Researcher: The site on this SPOR domain-containing protein is chemically mixed: a cluster of arginines, acidic side chains on a helix, and an aromatic patch. An antibody Fv has to satisfy all of them at once.

The target sequence: PAREPARTAARAPAGRWAVQVGAFRDEKVANDWLTELNRRFRTQFAAAERNVQTAGDWYRSRFTGLTETGAKSACEALAERRVTCMVIGPD

The starting heavy and light chains: VH: EVQLQQSGVELVRAGSSVKMSCKASGYTFTNSESNWVKQRPGQGLEWIGYNYPGNGNIAYNEKFKGKTTLTVDKSSSTAYMQLRSLTSEDSAVYFCARLNKDRTGGYLDYWGQGTTLTVSS VL: DIQMTQIPSSLSASLGDRVSISCRASQDVYSLLNWYQQKPDGTIKLLIYFTRLLQSGVPSRFSGSGSGTDYSLTISNLEQEDIATYFCQQSESNPWTFGGGTKLEIK

The predicted pose of the binder on its target:
């Protein structure tokens, strides 16, 4: 049967949750932080997208597209290594 | 202004214990870790551990685990470090230092002036 | 434990000079590398965090660079107040560890 979900439908959405892992005054630094964390925490962020959200004079470093469980477990892993992490719901 | 005011010079006998303090002001004490660092005369810096009053987490450098006890008093915004079974190897300056307020990147942004401990035989 | 090797251990320079201090980690620290200044009176302050970001109040003649295991601190236009010992420190993993220090003197 053509229960072929990957061809006619887009891949299932990863999720609508995110984590914020930093905020910086410099956009390049905000991106560099995400790059380093993605390398460091590959398992937690393999399916996530990296986004820098502009908020006034700040550039917020975020991993987006996570499930609720994925976001919470990622922040637990980061906290174990003393890395700041804030779970962001879908709002 | 952020300040970390440490207790004064300690002269103690070998084998005894000492408890030194680090009083914080100018920030919300429960939002930051209090970290402790040892410096022997003419030598580098060794991280001892931290106490995070926001969630009660404490961690020690394994080297210091049997030697030190870290506590806090939230009502007075004061961090404490107790050293037990003192030897001459414990003679050093001990610093407290605050983990950065926003907890990004992990760095010690404000330091106390240090407490000098001298252990005599 | 991550070992931090700092070179040189001491250095003598003239006012106005540009100097650089090297810091090498025994493994990747993912740019979680900080620099501290200890003045002759023993007081310590943060200069640079996350390899290159200046702490508030630190003059722009201080700069940091590097990635992976190799990092450096550069002081341009050296001033008398820069007489101090400088330490690198990694915050990637516990225990946090420091370099052995670089004592800077003005000749």
């Amino acid at each position: 049967p053509a229960r072929e979900p990957a061809r006619t439908a887009a891949r299932a959405p990863a999720g609508r949750w995110a984590v914020q892992v930093g905020a910086f005054r410099d956009e390049k630094v905000a991106n560099d932080w995400l790059t380093e964390l993605n390398r460091r925490f590959r398992t937690q962020f393999a399916a996530a997208e990296r986004n820098v959200q502009t908020a006034g004079d700040w550039y917020r470093s975020r991993f987006t597209g996570l499930t609720e469980t994925g976001a919470k477990s990622a922040c637990e892993a980061l906290a174990e290594r003393r890395v700041t992490c804030m779970v962001i719901g879908p709002d | 202004e952020v300040q970390l005011q440490q207790s004064g010079v300690e002269l103690v006998r070998a084998g005894s214990s000492v408890k030194m303090s680090c009083k914080a002001s100018g920030y919300t004490f429960t939002n930051s870790e209090s970290n402790w660092v040892k410096q022997r005369p003419g030598q580098g810096l060794e991280w001892i551990g931290y106490n995070y009053p926001g969630n009660g987490n404490i961690a020690y450098n394994e080297k210091f685990k049997g030697k030190t006890t870290l506590t806090v008093d939230k009502s007075s915004s004061t961090a404490y470090m107790q050293l037990r079974s003192l030897t001459s190897e414990d003679s050093a300056v001990y610093f407290c230092a605050r983990l950065n307020k926003d907890r990004t990147g992990g760095y010690l942004d404000y330091w106390g002036q240090g407490t000098t401990l001298t252990v005599s035989s | 434990d991550i070992q931090m090797t700092q070179i040189p251990s001491s250095l003598s320079a003239s006012l106005g000079d540009r100097v650089s201090i090297s810091c090498r980690a025994s493994q990747d620290v993912y740019s979680l590398l900080n620099w501290y200044q200890q003045k002759p009176d023993g007081t310590i302050k943060l200069l640079i965090y996350f390899t290159r970001l200046l702490q508030s109040g630190v003059p722009s003649r201080f700069s940091g660079s590097g990635s992976g295991t190799d990092y450096s601190l550069t002081i341009s236009n050296l001033e008398q107040e820069d007489i101090a010992t400088y330490f690198c420190q990694q915050s990637e993993s516990n225990p946090w560890t420091f370099g052995g220090g670089t004592k800077l003197e003005i000749k």

Numbering is sequential along each chain. What does the starting interface look like?

Modeller: Every structure and outcome here is a computed prediction, untested by experiment. The light chain covers the target's helical face from Val29 to Arg40, with its Asp28, Arg52 and Glu92 forming salt bridges. The target's loop residue Arg82 is held by heavy Glu33, Asn35 and Tyr50 and by light Asn94 and Trp96. We compare each variant with the reference, the best design up to that point.

Researcher: How do you rate heavy Asp102 to Ser, in CDR-H3?

Modeller: Most likely neutral for predicted binding. Asp102 only grazes the target's Thr84, while serine hydrogen-bonds to it through its backbone. That bond brings no evident advantage, and the starting design stays the reference.

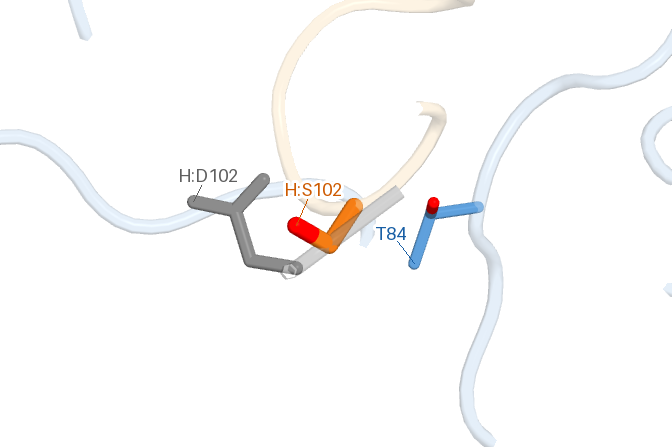
Heavy Asp102 to Ser beside target Thr84, with the old side chain gray, the new one orange and target residues blue. These views use one predicted model apiece and draw its polar contacts as dashes; some don't hold up in repeat predictions, and the text doesn't count them.

Researcher: Suppose I claim that light Glu92 to Asp, in CDR-L3, binds better. Do you agree?

Modeller: I agree, it is predicted to bind better. Glu92 forms salt bridges with the target's Arg40 and Arg81, and its backbone hydrogen-bonds to Arg40. Aspartate keeps the packing and salt bridge at Arg40 but loses the rest. A shorter acid may be easier to hold in place, though the contacts do not explain the gain. Asp92 is carried forward.

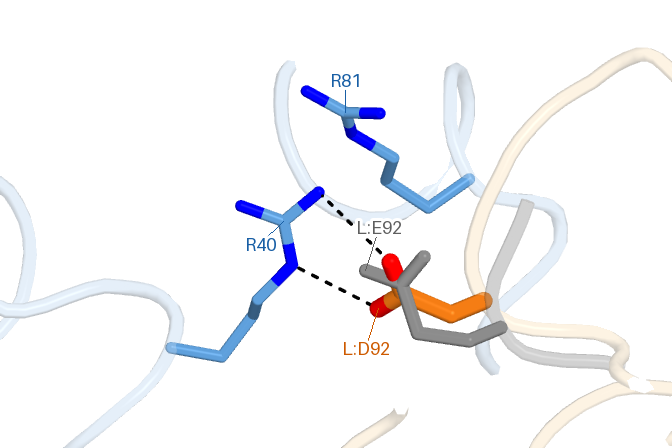
Light Glu92 to Asp with target Arg40 and Arg81.

Researcher: What follows from light Tyr30 to Ile, in CDR-L1?

Modeller: Decline, and the predicted drop is large. Tyr30 lies against the target's Arg39 and Arg40, and with isoleucine the complex has no reliable placement. A flat ring can stack against arginine, which a branched aliphatic group probably cannot imitate.

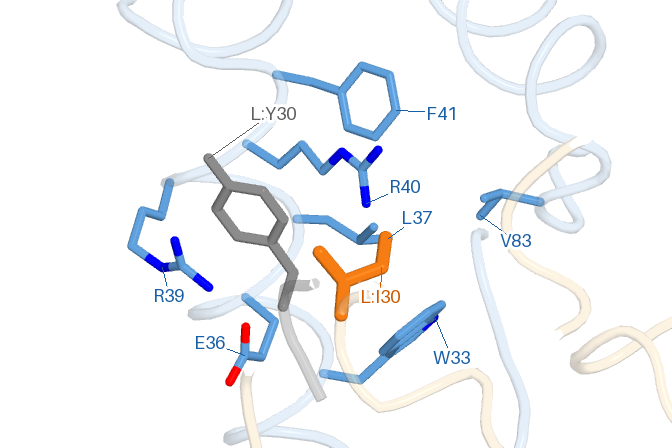
Light Tyr30 to Ile near target Trp33, Glu36, Arg39 and Arg40.

Researcher: What is your rating of heavy Gly105 to Val, in CDR-H3?

Modeller: Neutral, the predictions suggest. Glycine brushes the target's Trp33, Arg82 and Val83, whereas valine settles against Trp33. Nearby, heavy Arg103 gains a backbone bond with target Thr84, and heavy Thr104 meets target Gly22. There seems to be room for a side chain, but we keep glycine.

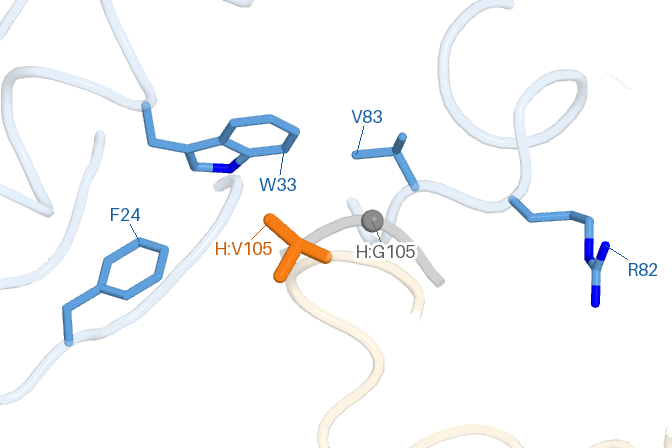
Heavy Gly105 to Val among target Phe24, Trp33, Arg82 and Val83.

Researcher: Would you agree that light Phe50 to Trp, in CDR-L2, makes a better binder?

Modeller: I disagree; it is predicted to bind far worse. Phe50 rests on the target's Val29 and Trp33, and the tryptophan variant finds no dependable pose. The larger ring may not fit against the helix, even though it is also aromatic.

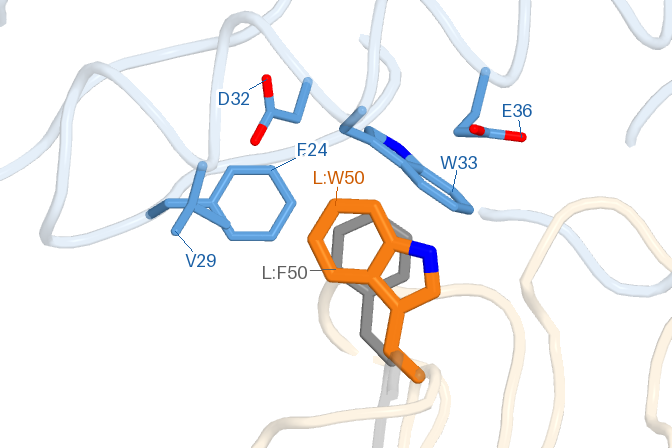
Light Phe50 to Trp near target Phe24, Val29, Asp32, Trp33 and Glu36.

Researcher: Give me a word for heavy Tyr50 to Trp, in CDR-H2, together with light Tyr30 to Arg.

Modeller: Decline, a steep one in the prediction. Heavy Tyr50 supports the target's Arg82 and light Tyr30 supports Arg39 and Arg40, but the variant cannot be placed with confidence. Tryptophan could crowd its site, and arginine could be repelled by the target's arginines. We cannot separate the two effects.

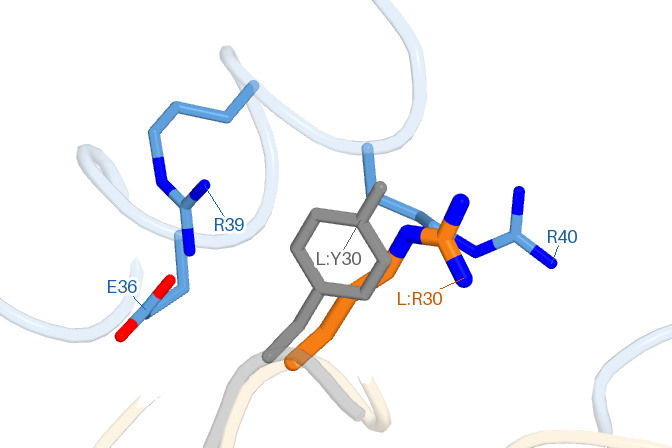
Light Tyr30 to Arg, laid onto the reference pose, with target Glu36, Arg39 and Arg40.

Researcher: How does heavy Thr104 to Pro, in CDR-H3, rate?

Modeller: Probably neutral for modelled binding. Threonine contacts the target's Phe24 and bonds through its backbone to Thr84. Proline gives up that bond and lies against Gly22, Phe24 and Trp33. Nonpolar contact may offset the lost polar one, and the reference is unchanged.

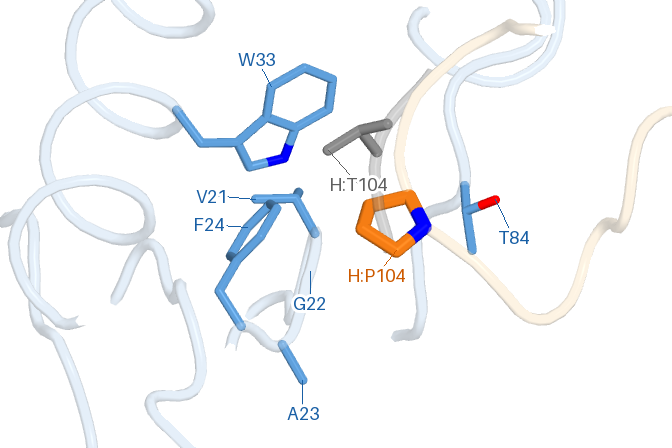
Heavy Thr104 to Pro near target Gly22, Phe24, Trp33 and Thr84.

Researcher: Take the claim that heavy Tyr50 to Phe with light Asp92 to Pro binds better. Does it hold?

Modeller: No, predicted binding is much worse, and the pose becomes uncertain. The pair removes the hydroxyl from the ring beside the target's Arg82 and the acid that pairs with Arg40. Proline also constrains the CDR-L3 backbone. Either substitution, or both, could be responsible.

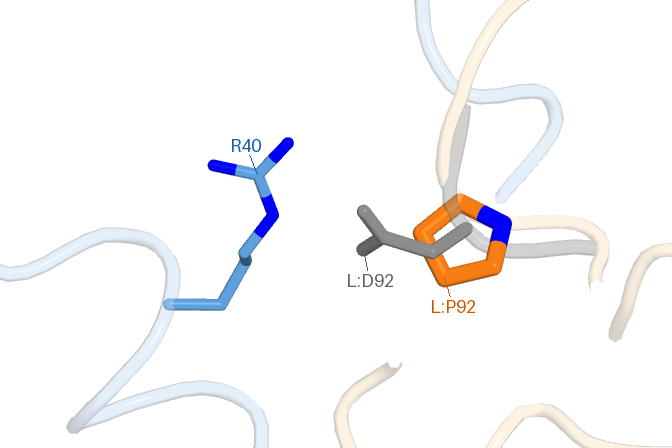
Light Asp92 to Pro, laid onto the reference pose, with target Arg40.

Researcher: What is your word for heavy Lys101 to Arg, in CDR-H3?

Modeller: Decline, predicted to be large. Both residues hydrogen-bond through their backbone to the target's Thr84, and the variant even adds bonds to it from the backbones of heavy Thr104 and Gly105. These contacts do not account for the loss, and conserving the charge is evidently not enough.

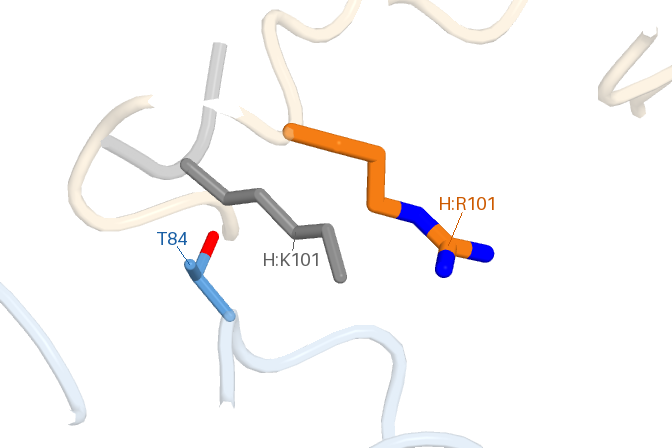
Heavy Lys101 to Arg beside target Thr84, with the old binder laid onto the new pose.

Researcher: How would you rate heavy Arg103 to Asn, in the same loop?

Modeller: Most likely harmful to predicted binding. Arginine lies against the target's Trp58, while asparagine only skims Ala23 and Phe24. Light Asp92 also trades its packing against target Arg40 for a salt bridge to Arg81. A long cation suits a tryptophan ring, so losing that pairing is a plausible cause.

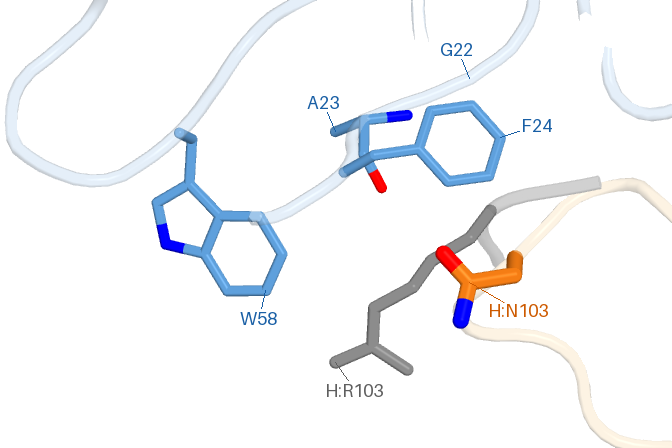
Heavy Arg103 to Asn with target Gly22, Ala23, Phe24 and Trp58.

Researcher: If I say heavy Tyr50 to Arg is the better binder, do you agree?

Modeller: I disagree; it is expected to bind far worse. The ring against the target's Arg82 is gone, and no trustworthy pose emerges. Like charges may repel here. The earlier variants at this position keep a ring and fare badly too, but each carries a second substitution.

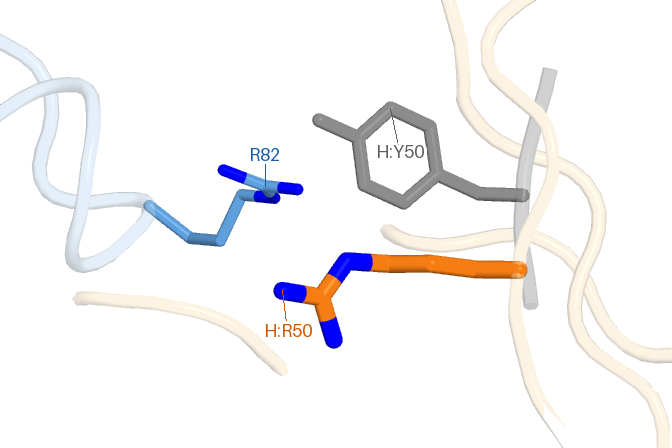
Heavy Tyr50 to Arg beside target Arg82.

Researcher: And a verdict on heavy Lys101 to Thr?

Modeller: Decline, again a large predicted one. Lysine's backbone bonds to the target's Thr84, whereas the threonine variant has no settled placement. Since arginine also does badly, I infer that lysine's particular length and shape matter, perhaps for the conformation of the loop.

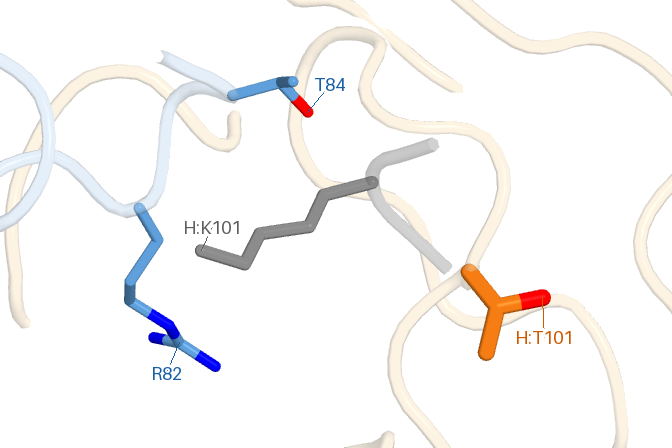
Heavy Lys101 to Thr, laid onto the reference pose, with target Arg82 and Thr84.

Researcher: What rating goes to light Ser31 to Arg, in CDR-L1?

Modeller: Neutral, as far as the prediction goes. Serine hydrogen-bonds to the target's Glu36. Arginine forms salt bridges with Asp32 and Glu36, but approaches the target's positive Lys28, and light Arg52 loses its own bridge to Asp32. The gains and costs may cancel, so serine stays.

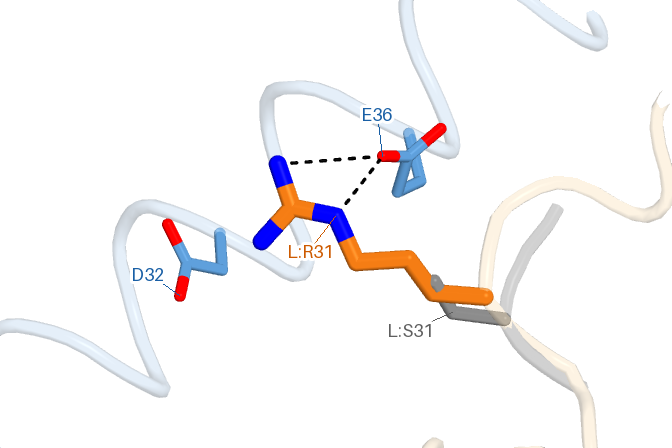
Light Ser31 to Arg with target Asp32 and Glu36.

Researcher: Consider the claim that heavy Thr104 to Pro with light Arg52 to Tyr, in CDR-L2, binds better. Do you agree?

Modeller: Yes, predicted binding improves. Proline again exchanges the bond to the target's Thr84 for nonpolar contact, here with Phe24 and Trp33. Arg52 pairs with target Asp32 but sits close to Lys28. Tyrosine hydrogen-bonds to Asp32 without that repulsion and covers Val29, although light Phe50 loses contact with Val29 and light Leu53 with Phe24. Proline alone is neutral, which points to tyrosine or to the combination. Both enter the reference.

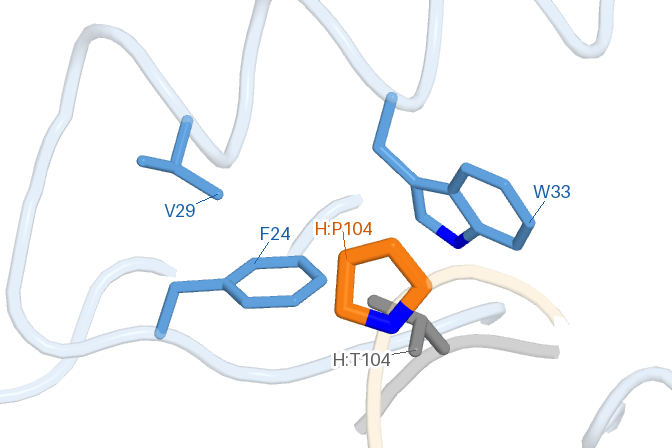
Heavy Thr104 to Pro with target Phe24, Val29 and Trp33.

Researcher: What does light Asp28 to His do, in CDR-L1?

Modeller: Decline, by a wide predicted margin. Aspartate forms a salt bridge with the target's Arg39, which histidine hardly reaches. Histidine has no negative charge to offer, so the lost ion pair is the likely reason.

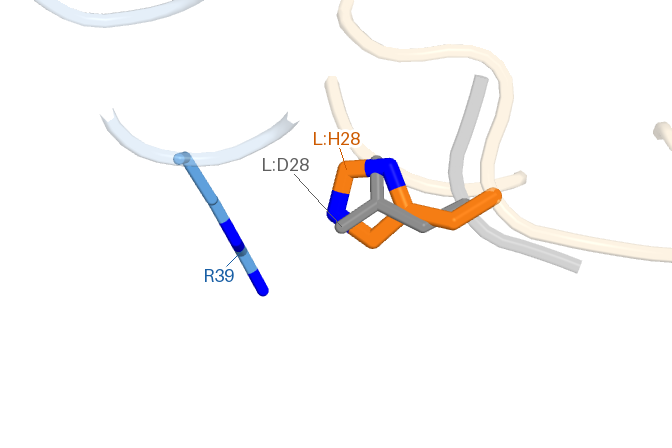
Light Asp28 to His beside target Arg39.

Researcher: How do you rate light Tyr30 to Phe?

Modeller: Most likely neutral for computed binding. Phenylalanine lies against the target's Arg39 and Arg40 just as tyrosine does. Given the isoleucine result, the ring appears to matter and the hydroxyl much less. The reference keeps tyrosine.

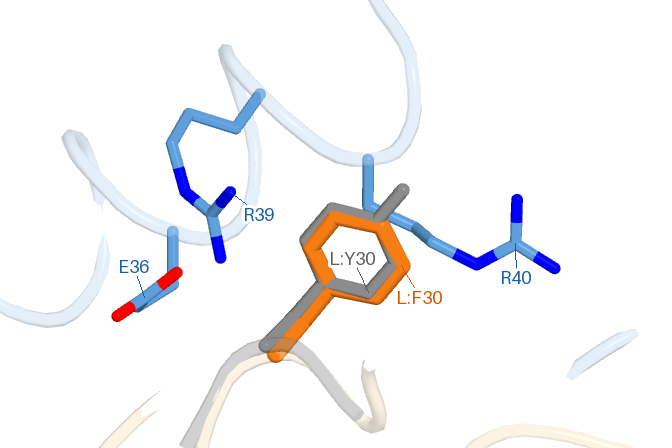
Light Tyr30 to Phe with target Glu36, Arg39 and Arg40.

Researcher: Suppose I claim that heavy Gly106 to Gln, in CDR-H3, binds better.

Modeller: I agree, according to the prediction. Glycine makes no consistent contact, whereas glutamine hydrogen-bonds to the backbone of the target's Arg81 and Arg82 and rests against Arg82. Heavy Asn35 and light Asn94 lose their bonds to Arg82. Heavy Pro104 reaches target Val29, light Leu32 meets target Arg40, and light Asp92 swaps packing for a backbone bond there. A neutral amide plausibly suits this positive loop because it can grip the backbone without repulsion. Gln106 is carried forward.

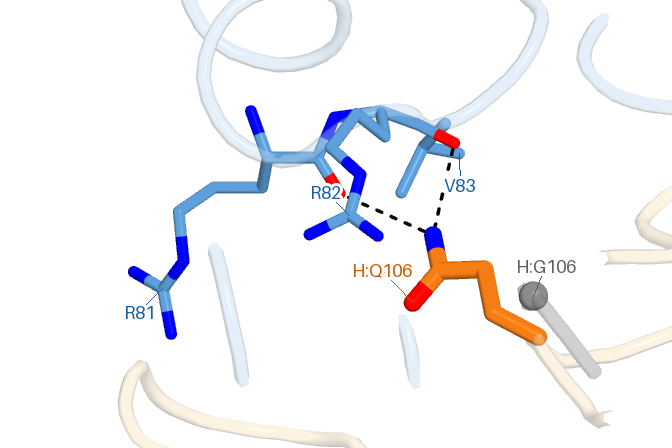
Heavy Gly106 to Gln with target Arg81, Arg82 and Val83.

Researcher: What change does heavy Gly105 to His bring?

Modeller: None, or too little to distinguish in the prediction. Glycine just brushes the target's Trp33, while histidine lies against Phe24 and Trp33. Heavy Pro104 shifts from target Val29 to Gly22, light Asn94 regains target Arg82, and the recent changes around Arg40 reverse. As with valine, filling this space seems only to redistribute contacts, so glycine stays.

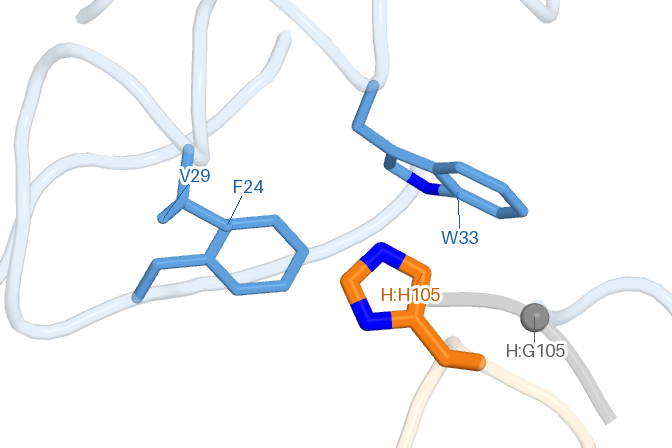
Heavy Gly105 to His with target Phe24, Val29 and Trp33.

Researcher: Which design comes out best overall?

Modeller: The one with light Glu92 to Asp, light Arg52 to Tyr, heavy Thr104 to Pro and heavy Gly106 to Gln. It is predicted to bind far better than the start, with a confidently modelled interface.

Its sequences: VH: EVQLQQSGVELVRAGSSVKMSCKASGYTFTNSESNWVKQRPGQGLEWIGYNYPGNGNIAYNEKFKGKTTLTVDKSSSTAYMQLRSLTSEDSAVYFCARLNKDRPGQYLDYWGQGTTLTVSS VL: DIQMTQIPSSLSASLGDRVSISCRASQDVYSLLNWYQQKPDGTIKLLIYFTYLLQSGVPSRFSGSGSGTDYSLTISNLEQEDIATYFCQQSDSNPWTFGGGTKLEIK

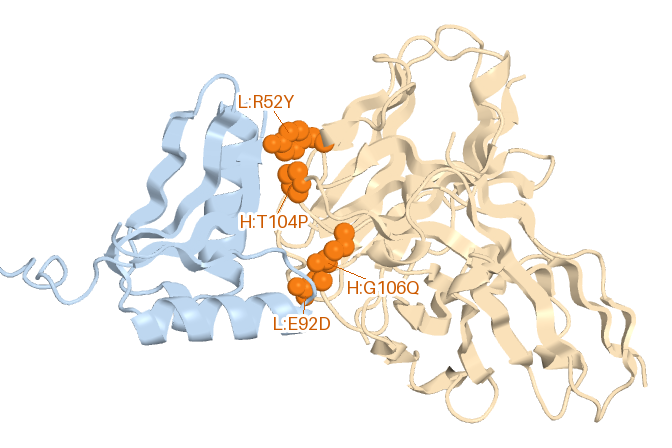
The whole final complex, with the target pale blue, the binder pale orange and the side chains that differ from the start as orange spheres.

Researcher: What does this target want from a binder?

Modeller: The predictions favor meeting its arginines with acids and aromatic rings. Light Asp28 pairs with target Arg39, light Asp92 with Arg40 and Arg81, and tyrosine or phenylalanine at light 30 lies against Arg39 and Arg40. Heavy Glu33, heavy Tyr50 and light Trp96 surround target Arg82, while heavy Gln106 and Lys101 bond to its backbone.

Along the helix, they favor light Phe50 against target Trp33 and neutral hydrogen bonders, light Ser31 and Tyr52, for Glu36 and Asp32. Heavy Pro104, favored in combination with light Tyr52, covers target Phe24, Val29 and Trp33.

They argue against losing the acid at light 28 or the ring at light 30, enlarging light Phe50, putting arginine at heavy 50, replacing heavy Lys101 or shortening heavy Arg103. Extra contacts at heavy 102, heavy 105 or light 31 are tolerated but bring no clear predicted gain.